# Reshaping a minibinder against a Symbiopectobacterium metallophosphoesterase

The binder covers a largely hydrophobic surface of β-strands, bordered by a helix and polar loops, on a metallophosphoesterase from an unclassified Symbiopectobacterium. Every structure and binding outcome here comes from computation, not experiment.

Target sequence, possibly a single domain: MAELQVPWRVTLGNHDDRAAFLHAFPALADEHGFIQNVTNLGDHCVILLDSLQNGDVARNLCSTRLQWLEGQLRRAQDKAVLLFLHHPPMPIGLPSLDEVRLAPGAADALHQCCLRYGNVRHIAAGHVHRPASGNWRGITFTTVRGTNHQSALRFVPGFDISQETPQYAIFWVTAQGHIVHFNDVPVS

Starting binder, 68 residues: MITEKEFNKLSLQEQIEFIDKVIKKSVEISDGDDEVIGYFLISKKEKESLIYIFDLDENGIKILQEFF

Co-folded model of the target and the binder:
Amino acid sequence: MAELQVPWRVTLGNHDDRAAFLHAFPALADEHGFIQNVTNLGDHCVILLDSLQNGDVARNLCSTRLQWLEGQLRRAQDKAVLLFLHHPPMPIGLPSLDEVRLAPGAADALHQCCLRYGNVRHIAAGHVHRPASGNWRGITFTTVRGTNHQSALRFVPGFDISQETPQYAIFWVTAQGHIVHFNDVPVS
Amino acid sequence: MITEKEFNKLSLQEQIEFIDKVIKKSVEISDGDDEVIGYFLISKKEKESLIYIFDLDENGIKILQEFF
Repeated sequence: MAELQVPWRVTLGNHDDRAAFLHAFPALADEHGFIQNVTNLGDHCVILLDSLQNGDVARNLCSTRLQWLEGQLRRAQDKAVLLFLHHPPMPIGLPSLDEVRLAPGAADALHQCCLRYGNVRHIAAGHVHRPASGNWRGITFTTVRGTNHQSALRFVPGFDISQETPQYAIFWVTAQGHIVHFNDVPVS
Repeated sequence: MITEKEFNKLSLQEQIEFIDKVIKKSVEISDGDDEVIGYFLISKKEKESLIYIFDLDENGIKILQEFF
């Protein structure tokens, strides 16, 4: 079977249509129809979590997804977990971008789930198109710049687009841990 | 187009160069005003791995299908 012969894994963002996506990529769904998965990399475990709320711009994690995550964290207790989701669970201090983060109730539930097992070493997210890194209540986090447009650095209300270069992040993972690089993609 | 097996046989530097081509193509065809679609690409190798994290728009799915 060569049907699933691609090196990429994805999870959905704001306005993706989960049903249409699954029509094109049926093997990416978990047993509950969410676009989420686990990849083992030696002493590390990468978890992609589906934070899409279908038919709503709200960013949420239903109890089914939280139970799935808890099960994966429990199975990965002897590994360092890297957790990726589209919607940042924490504010980054920029008002217009913080308005579109994961719903606070879901973020609290996510954090409690992570604390319970203690093996999540890093959370990475997209969505806000503004690179930031820090520590969210004991967990290292990174947000990344987008590939199409960038969010300006604004500590006041109001959204603006920046002309900063497109960028992606690279996690280099070895037995010694992981390092995050940011790689600019200059456009002509 | 490349399979996962072929991609994972590339050196880390070659993988980065390939991903740069994919992302440049996505940027070139982006209209800049579309909805943001978040995607994470995971590459797996035996002793060290790169996980490529990028945020693509709707055209990103087309680009992923074109290259993979």

The binder has three helices and two strands. Initially, strand 1 lies against target W8, V10 and L48, while strand 2 pairs with target A169, F171 and V173. Each design is compared with the parent, the best sequence so far. Residues belong to the binder unless marked as the target's.

## 1. E4Q+S30N

E4Q+S30N is predicted to be neutral, leaving the parent unchanged. In helix 1, Q4 loses packing on target V6 but keeps target P7 and the backbone bond to target Q5. Loop residue N30 only grazes target N148, where serine packed. These contacts seem to matter little.

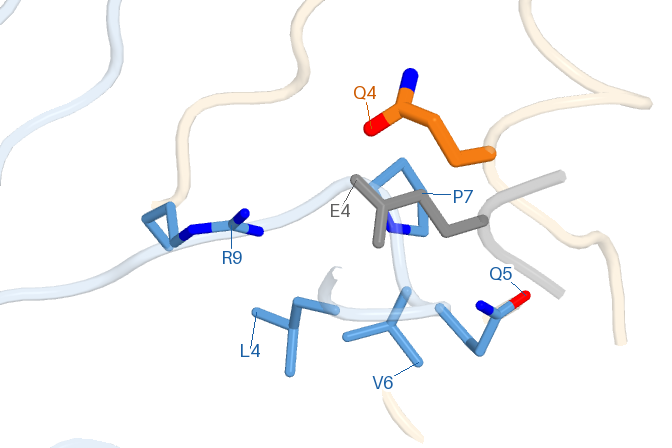
E4Q near target Q5, V6 and P7, with the old side chain gray, the new one orange and target residues blue. In every panel, a dashed line is a polar contact in that particular model; the text goes by what most predictions agree on, which may be fewer bonds.

## 2. L56Y+F68M

L56Y+F68M is expected to reduce affinity and is discarded. Y56 preserves strand 2's packing on target T147. Terminal F68 rested on target V6, P7 and W8, whereas methionine makes only glancing contacts. Losing the broad ring may outweigh gains elsewhere, although neither replacement is isolated.

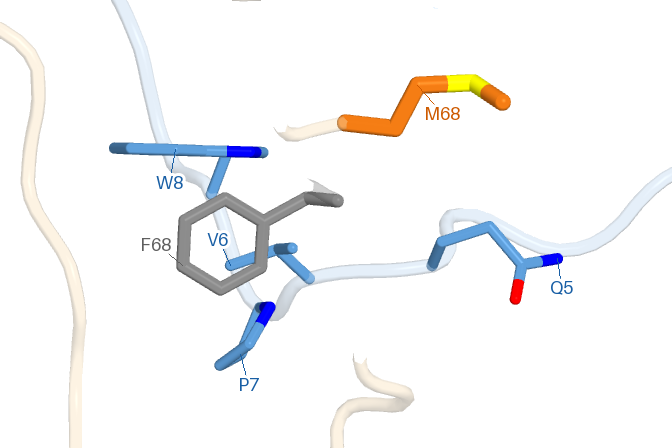
F68M beside target V6, P7 and W8.

## 3. E48Y+L56Q

The prediction for E48Y+L56Q is neutral, so the parent stays. Loop residue 48 loses its hydrogen bond to target W172. As the pose shifts, Q56 trades target T147 for packing on target H15 and a backbone bond to target D16, perhaps compensating.

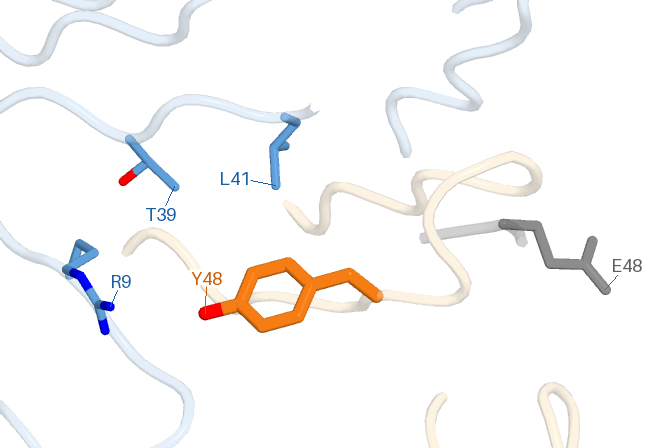
E48Y near target T39 and L41, with the old binder overlaid on the new pose.

## 4. K24I+F40L

K24I+F40L is predicted to be strongly deleterious and is dropped. In helix 2, K24 packed on target V185, but isoleucine finds no stable partner. In strand 1, L40 only brushes target L48, where phenylalanine packed. The pose shifts and V27 loses target P166 and V187, suggesting that helix 2 loosens.

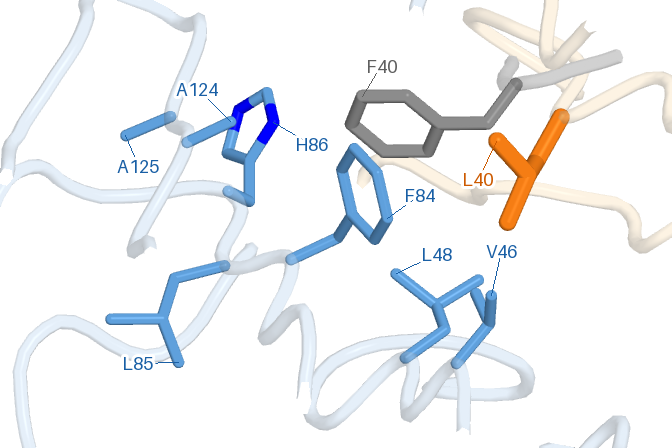
F40L among target V46, L48 and F84.

## 5. E4L

E4L is expected to leave affinity about the same, and E4 stays. Leucine retains packing on target P7 but loses target V6 and the backbone bond to target Q5. This helix 1 position appears to need neither charge nor polarity.

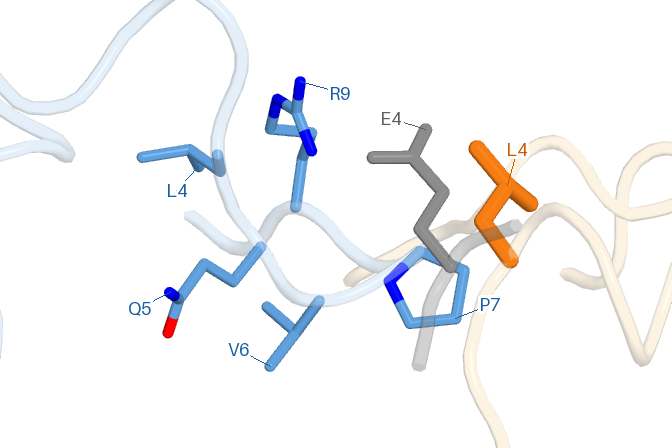
E4L beside target Q5, V6 and P7.

## 6. I16W+S49V

I16W+S49V is predicted to be deleterious and is set aside. I16 in helix 2 packed on target I170, which tryptophan merely skims, possibly because it is too bulky to settle there. In strand 2, V49 keeps the backbone bond to target V173 but loses packing on target L41.

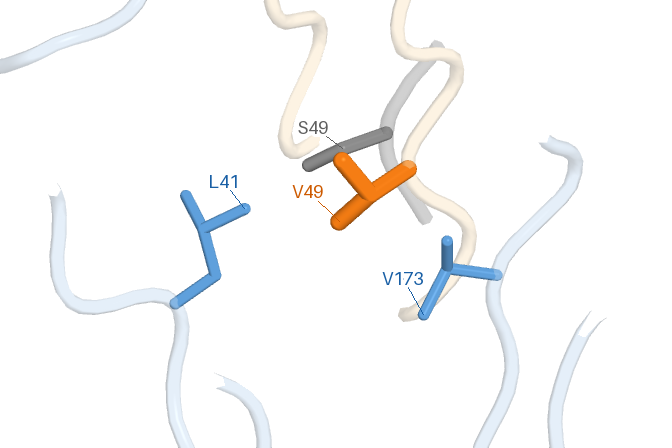
S49V with target L41 and V173.

## 7. F40L+L41Q

For F40L+L41Q, a neutral effect is predicted, and the parent stands. L40 packs on target R9, V46, L48 and F84 and bonds to the target R9 backbone. Its strand 1 neighbour Q41 loses target W8 but hydrogen-bonds to the target P7 backbone. Leucine can thus fit at 40, suggesting that design 4 suffers from K24I or from that combination.

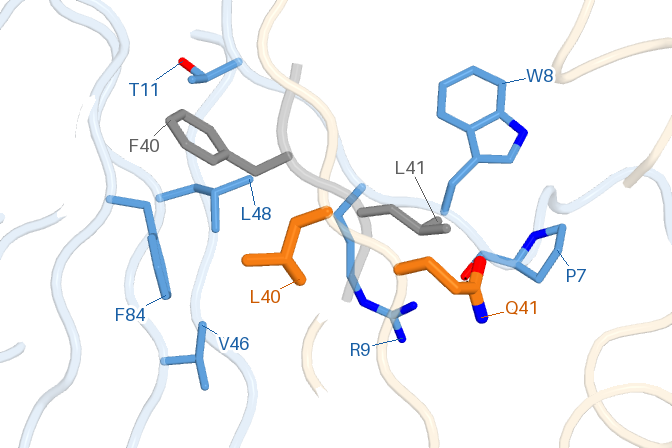
F40L+L41Q with target P7, R9, L48 and F84.

## 8. I51N+I53Q

I51N+I53Q is expected to reduce affinity sharply and is rejected. Both strand 2 isoleucines packed on target F84 and F171, with I51 also reaching target L41 and V173. The variant has no reliably modelled pose. Burying two polar amides against this hydrophobic patch would probably be costly.

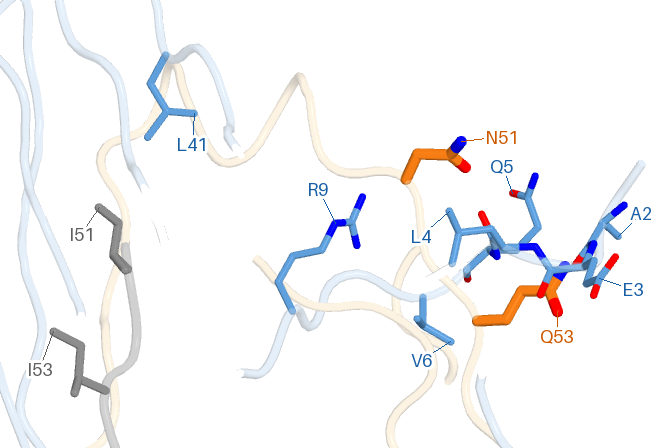
I51N+I53Q overlaid on the earlier pose, with target V6, R9 and L41.

## 9. Y52E

Y52E is predicted to be deleterious, so tyrosine stays in strand 2. Glutamate still packs on target Y168 and I170, but a charged group likely suits them less than a ring does. Helix 2 also loses the D20 hydrogen bond to target N183 and V27's packing on target V187.

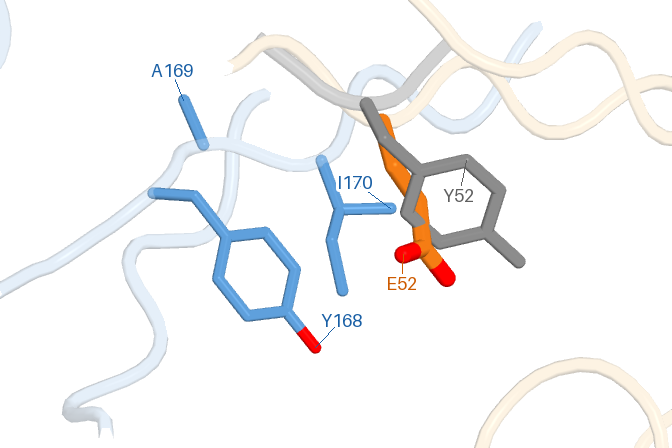
Y52E against target Y168 and I170.

## 10. T3D+F7L

T3D+F7L comes out neutral in the prediction and is not retained. Loop residue 3 loses a faint contact with target Q5, while L7 in helix 1 still packs on target P7. The pose shifts, exchanging bonds to target W172, V173 and N183 for bonds to target P7 and N148, apparently an even trade.

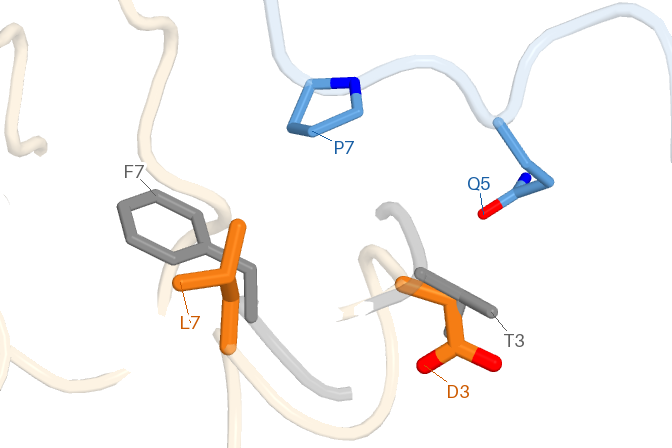
T3D+F7L near target Q5 and P7.

## 11. I42E+E48T

I42E+E48T is expected to reduce affinity, and the parent remains. Strand 1 residue 42 moves from target T39 to target L41, placing a charge beside a hydrocarbon side chain. T48 lacks the hydrogen bond to target W172. Design 3 tolerates losing that bond, which tentatively implicates I42E.

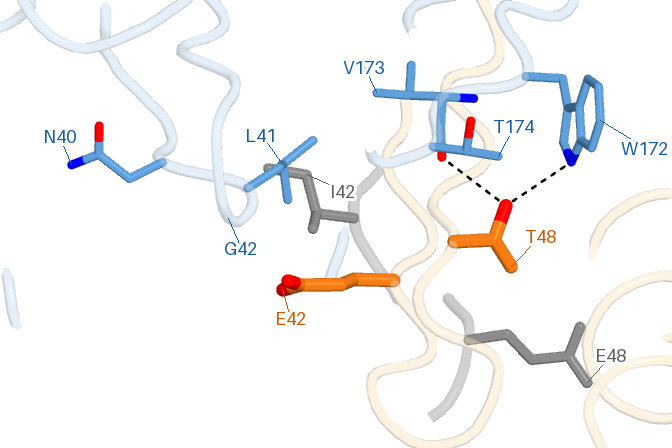
I42E+E48T near target L41 and W172, with the old binder overlaid on the new pose.

## 12. L41G

L41G is predicted to be neutral and is not adopted. Removing this strand 1 side chain nearly erases its packing on target P7 and W8, while Q65 gains contact with target W8. As in design 7, this pose seems not to depend on leucine here.

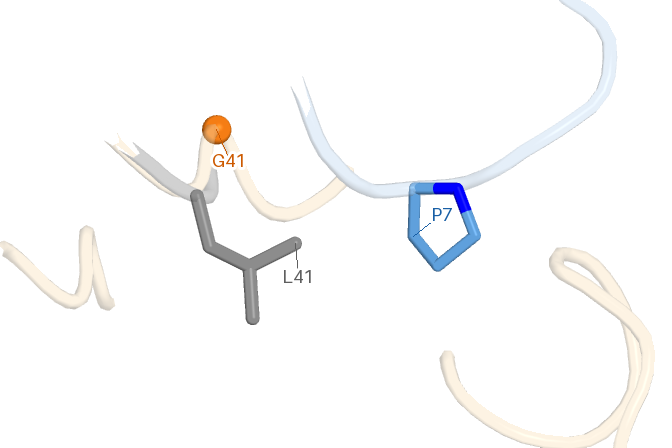
L41G near target P7, with the old binder overlaid on the new pose.

## 13. E35D

E35D is predicted to be beneficial and becomes the parent. The shorter strand 1 side chain gives up packing and hydrogen bonding with target H15 and sits near the like-charged target D16, which does not explain a gain. The benefit may come from a new backbone bond between V36 and target G13. Y39 also gains packing on target W8.

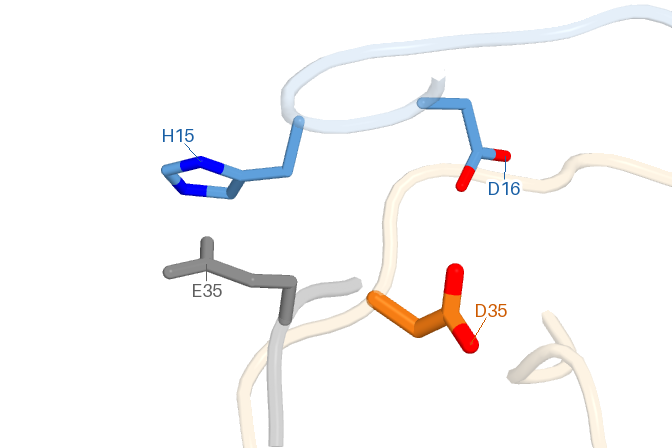
E35D beside target H15 and D16.

## 14. G38Q+F40L

G38Q+F40L is expected to enhance affinity and joins E35D in the new parent. The backbones of G38 and F40 paired with target T11 and R9, and F40 packed on target L48 and F84. Now Q38 pairs with target A169, and L40 with target A169 and F171. Strand 1 has switched partners, so the gain probably reflects a new arrangement. F40L brings no predicted gain in its earlier combinations, but G38Q is never tested alone.

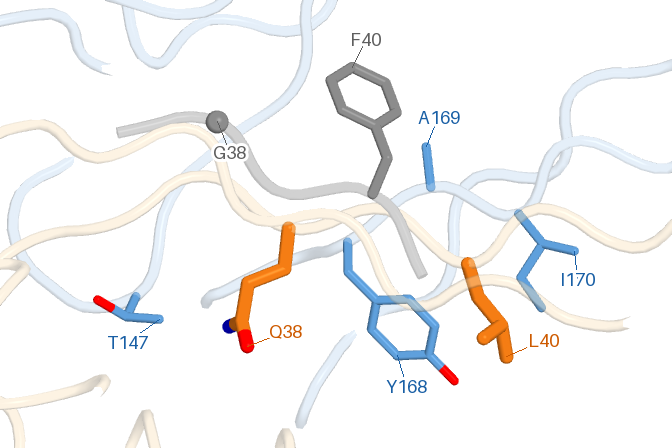
G38Q+F40L along target Y168, A169 and I170, with the old binder overlaid on the new pose.

## 15. S30Y

A deleterious effect is predicted for S30Y, so serine stays. In this parent, loop residue S30 hydrogen-bonds to target T147. Tyrosine instead packs on target N148 and bonds to target H149. The short serine link may seat the loop better.

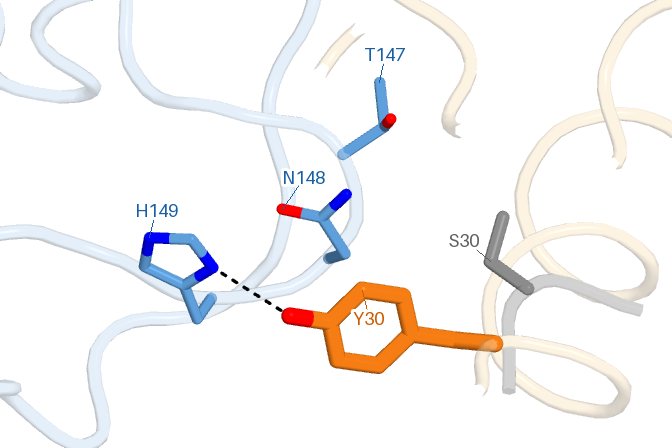
S30Y with target T147, N148 and H149.

## 16. E48I+S49I

E48I+S49I is expected to reduce affinity greatly and is discarded. Neither side chain at loop position 48 holds a target contact. I49 packs on target L41, which serine only grazed, while I51 loses that partner. This exchange hardly explains so large a change, though two branched hydrophobic residues might disturb the turn into strand 2.

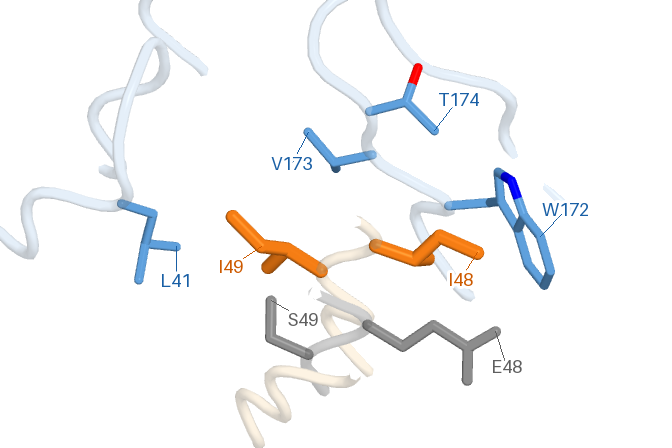
E48I+S49I near target L41 and W172, with the old binder overlaid on the new pose.

## The resulting binder

The best design carries E35D+G38Q+F40L and is predicted to bind far better than the start, with a confidently modelled interface.

Final sequence: MITEKEFNKLSLQEQIEFIDKVIKKSVEISDGDDDVIQYLLISKKEKESLIYIFDLDENGIKILQEFF

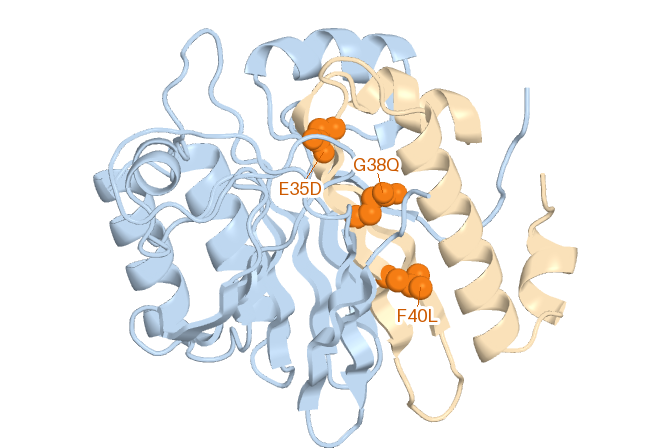
The final complex, with the target pale blue, the binder pale orange and the replaced side chains as orange spheres.

## What the predictions favor

The predictions favor two binder strands paired with the target's backbone. In the final model, strand 1 follows target A169, F171 and V173, while strand 2 follows target P7, R9, T11 and G13. Hydrophobic Y39, L41, I51 and I53 cover the patch around target L41, L48, F84 and F171. Aromatic Y52, F54 and F68 meet target W8.

The polar loops favor short hydrogen-bonding side chains: S30 reaches target T147, and D35 now bonds to target H129 and T147. Helix 2 contributes D20's bonds to target Y168 and N183, and packing by K24 and V27 on target V185.

The predictions argue against polar residues at 51 and 53 together, glutamate at 52, tyrosine at 30, and paired isoleucines at 48 and 49. Positions 4 and 41 look tolerant in the starting arrangement, but lessons from that pose may not transfer once the strands change partners.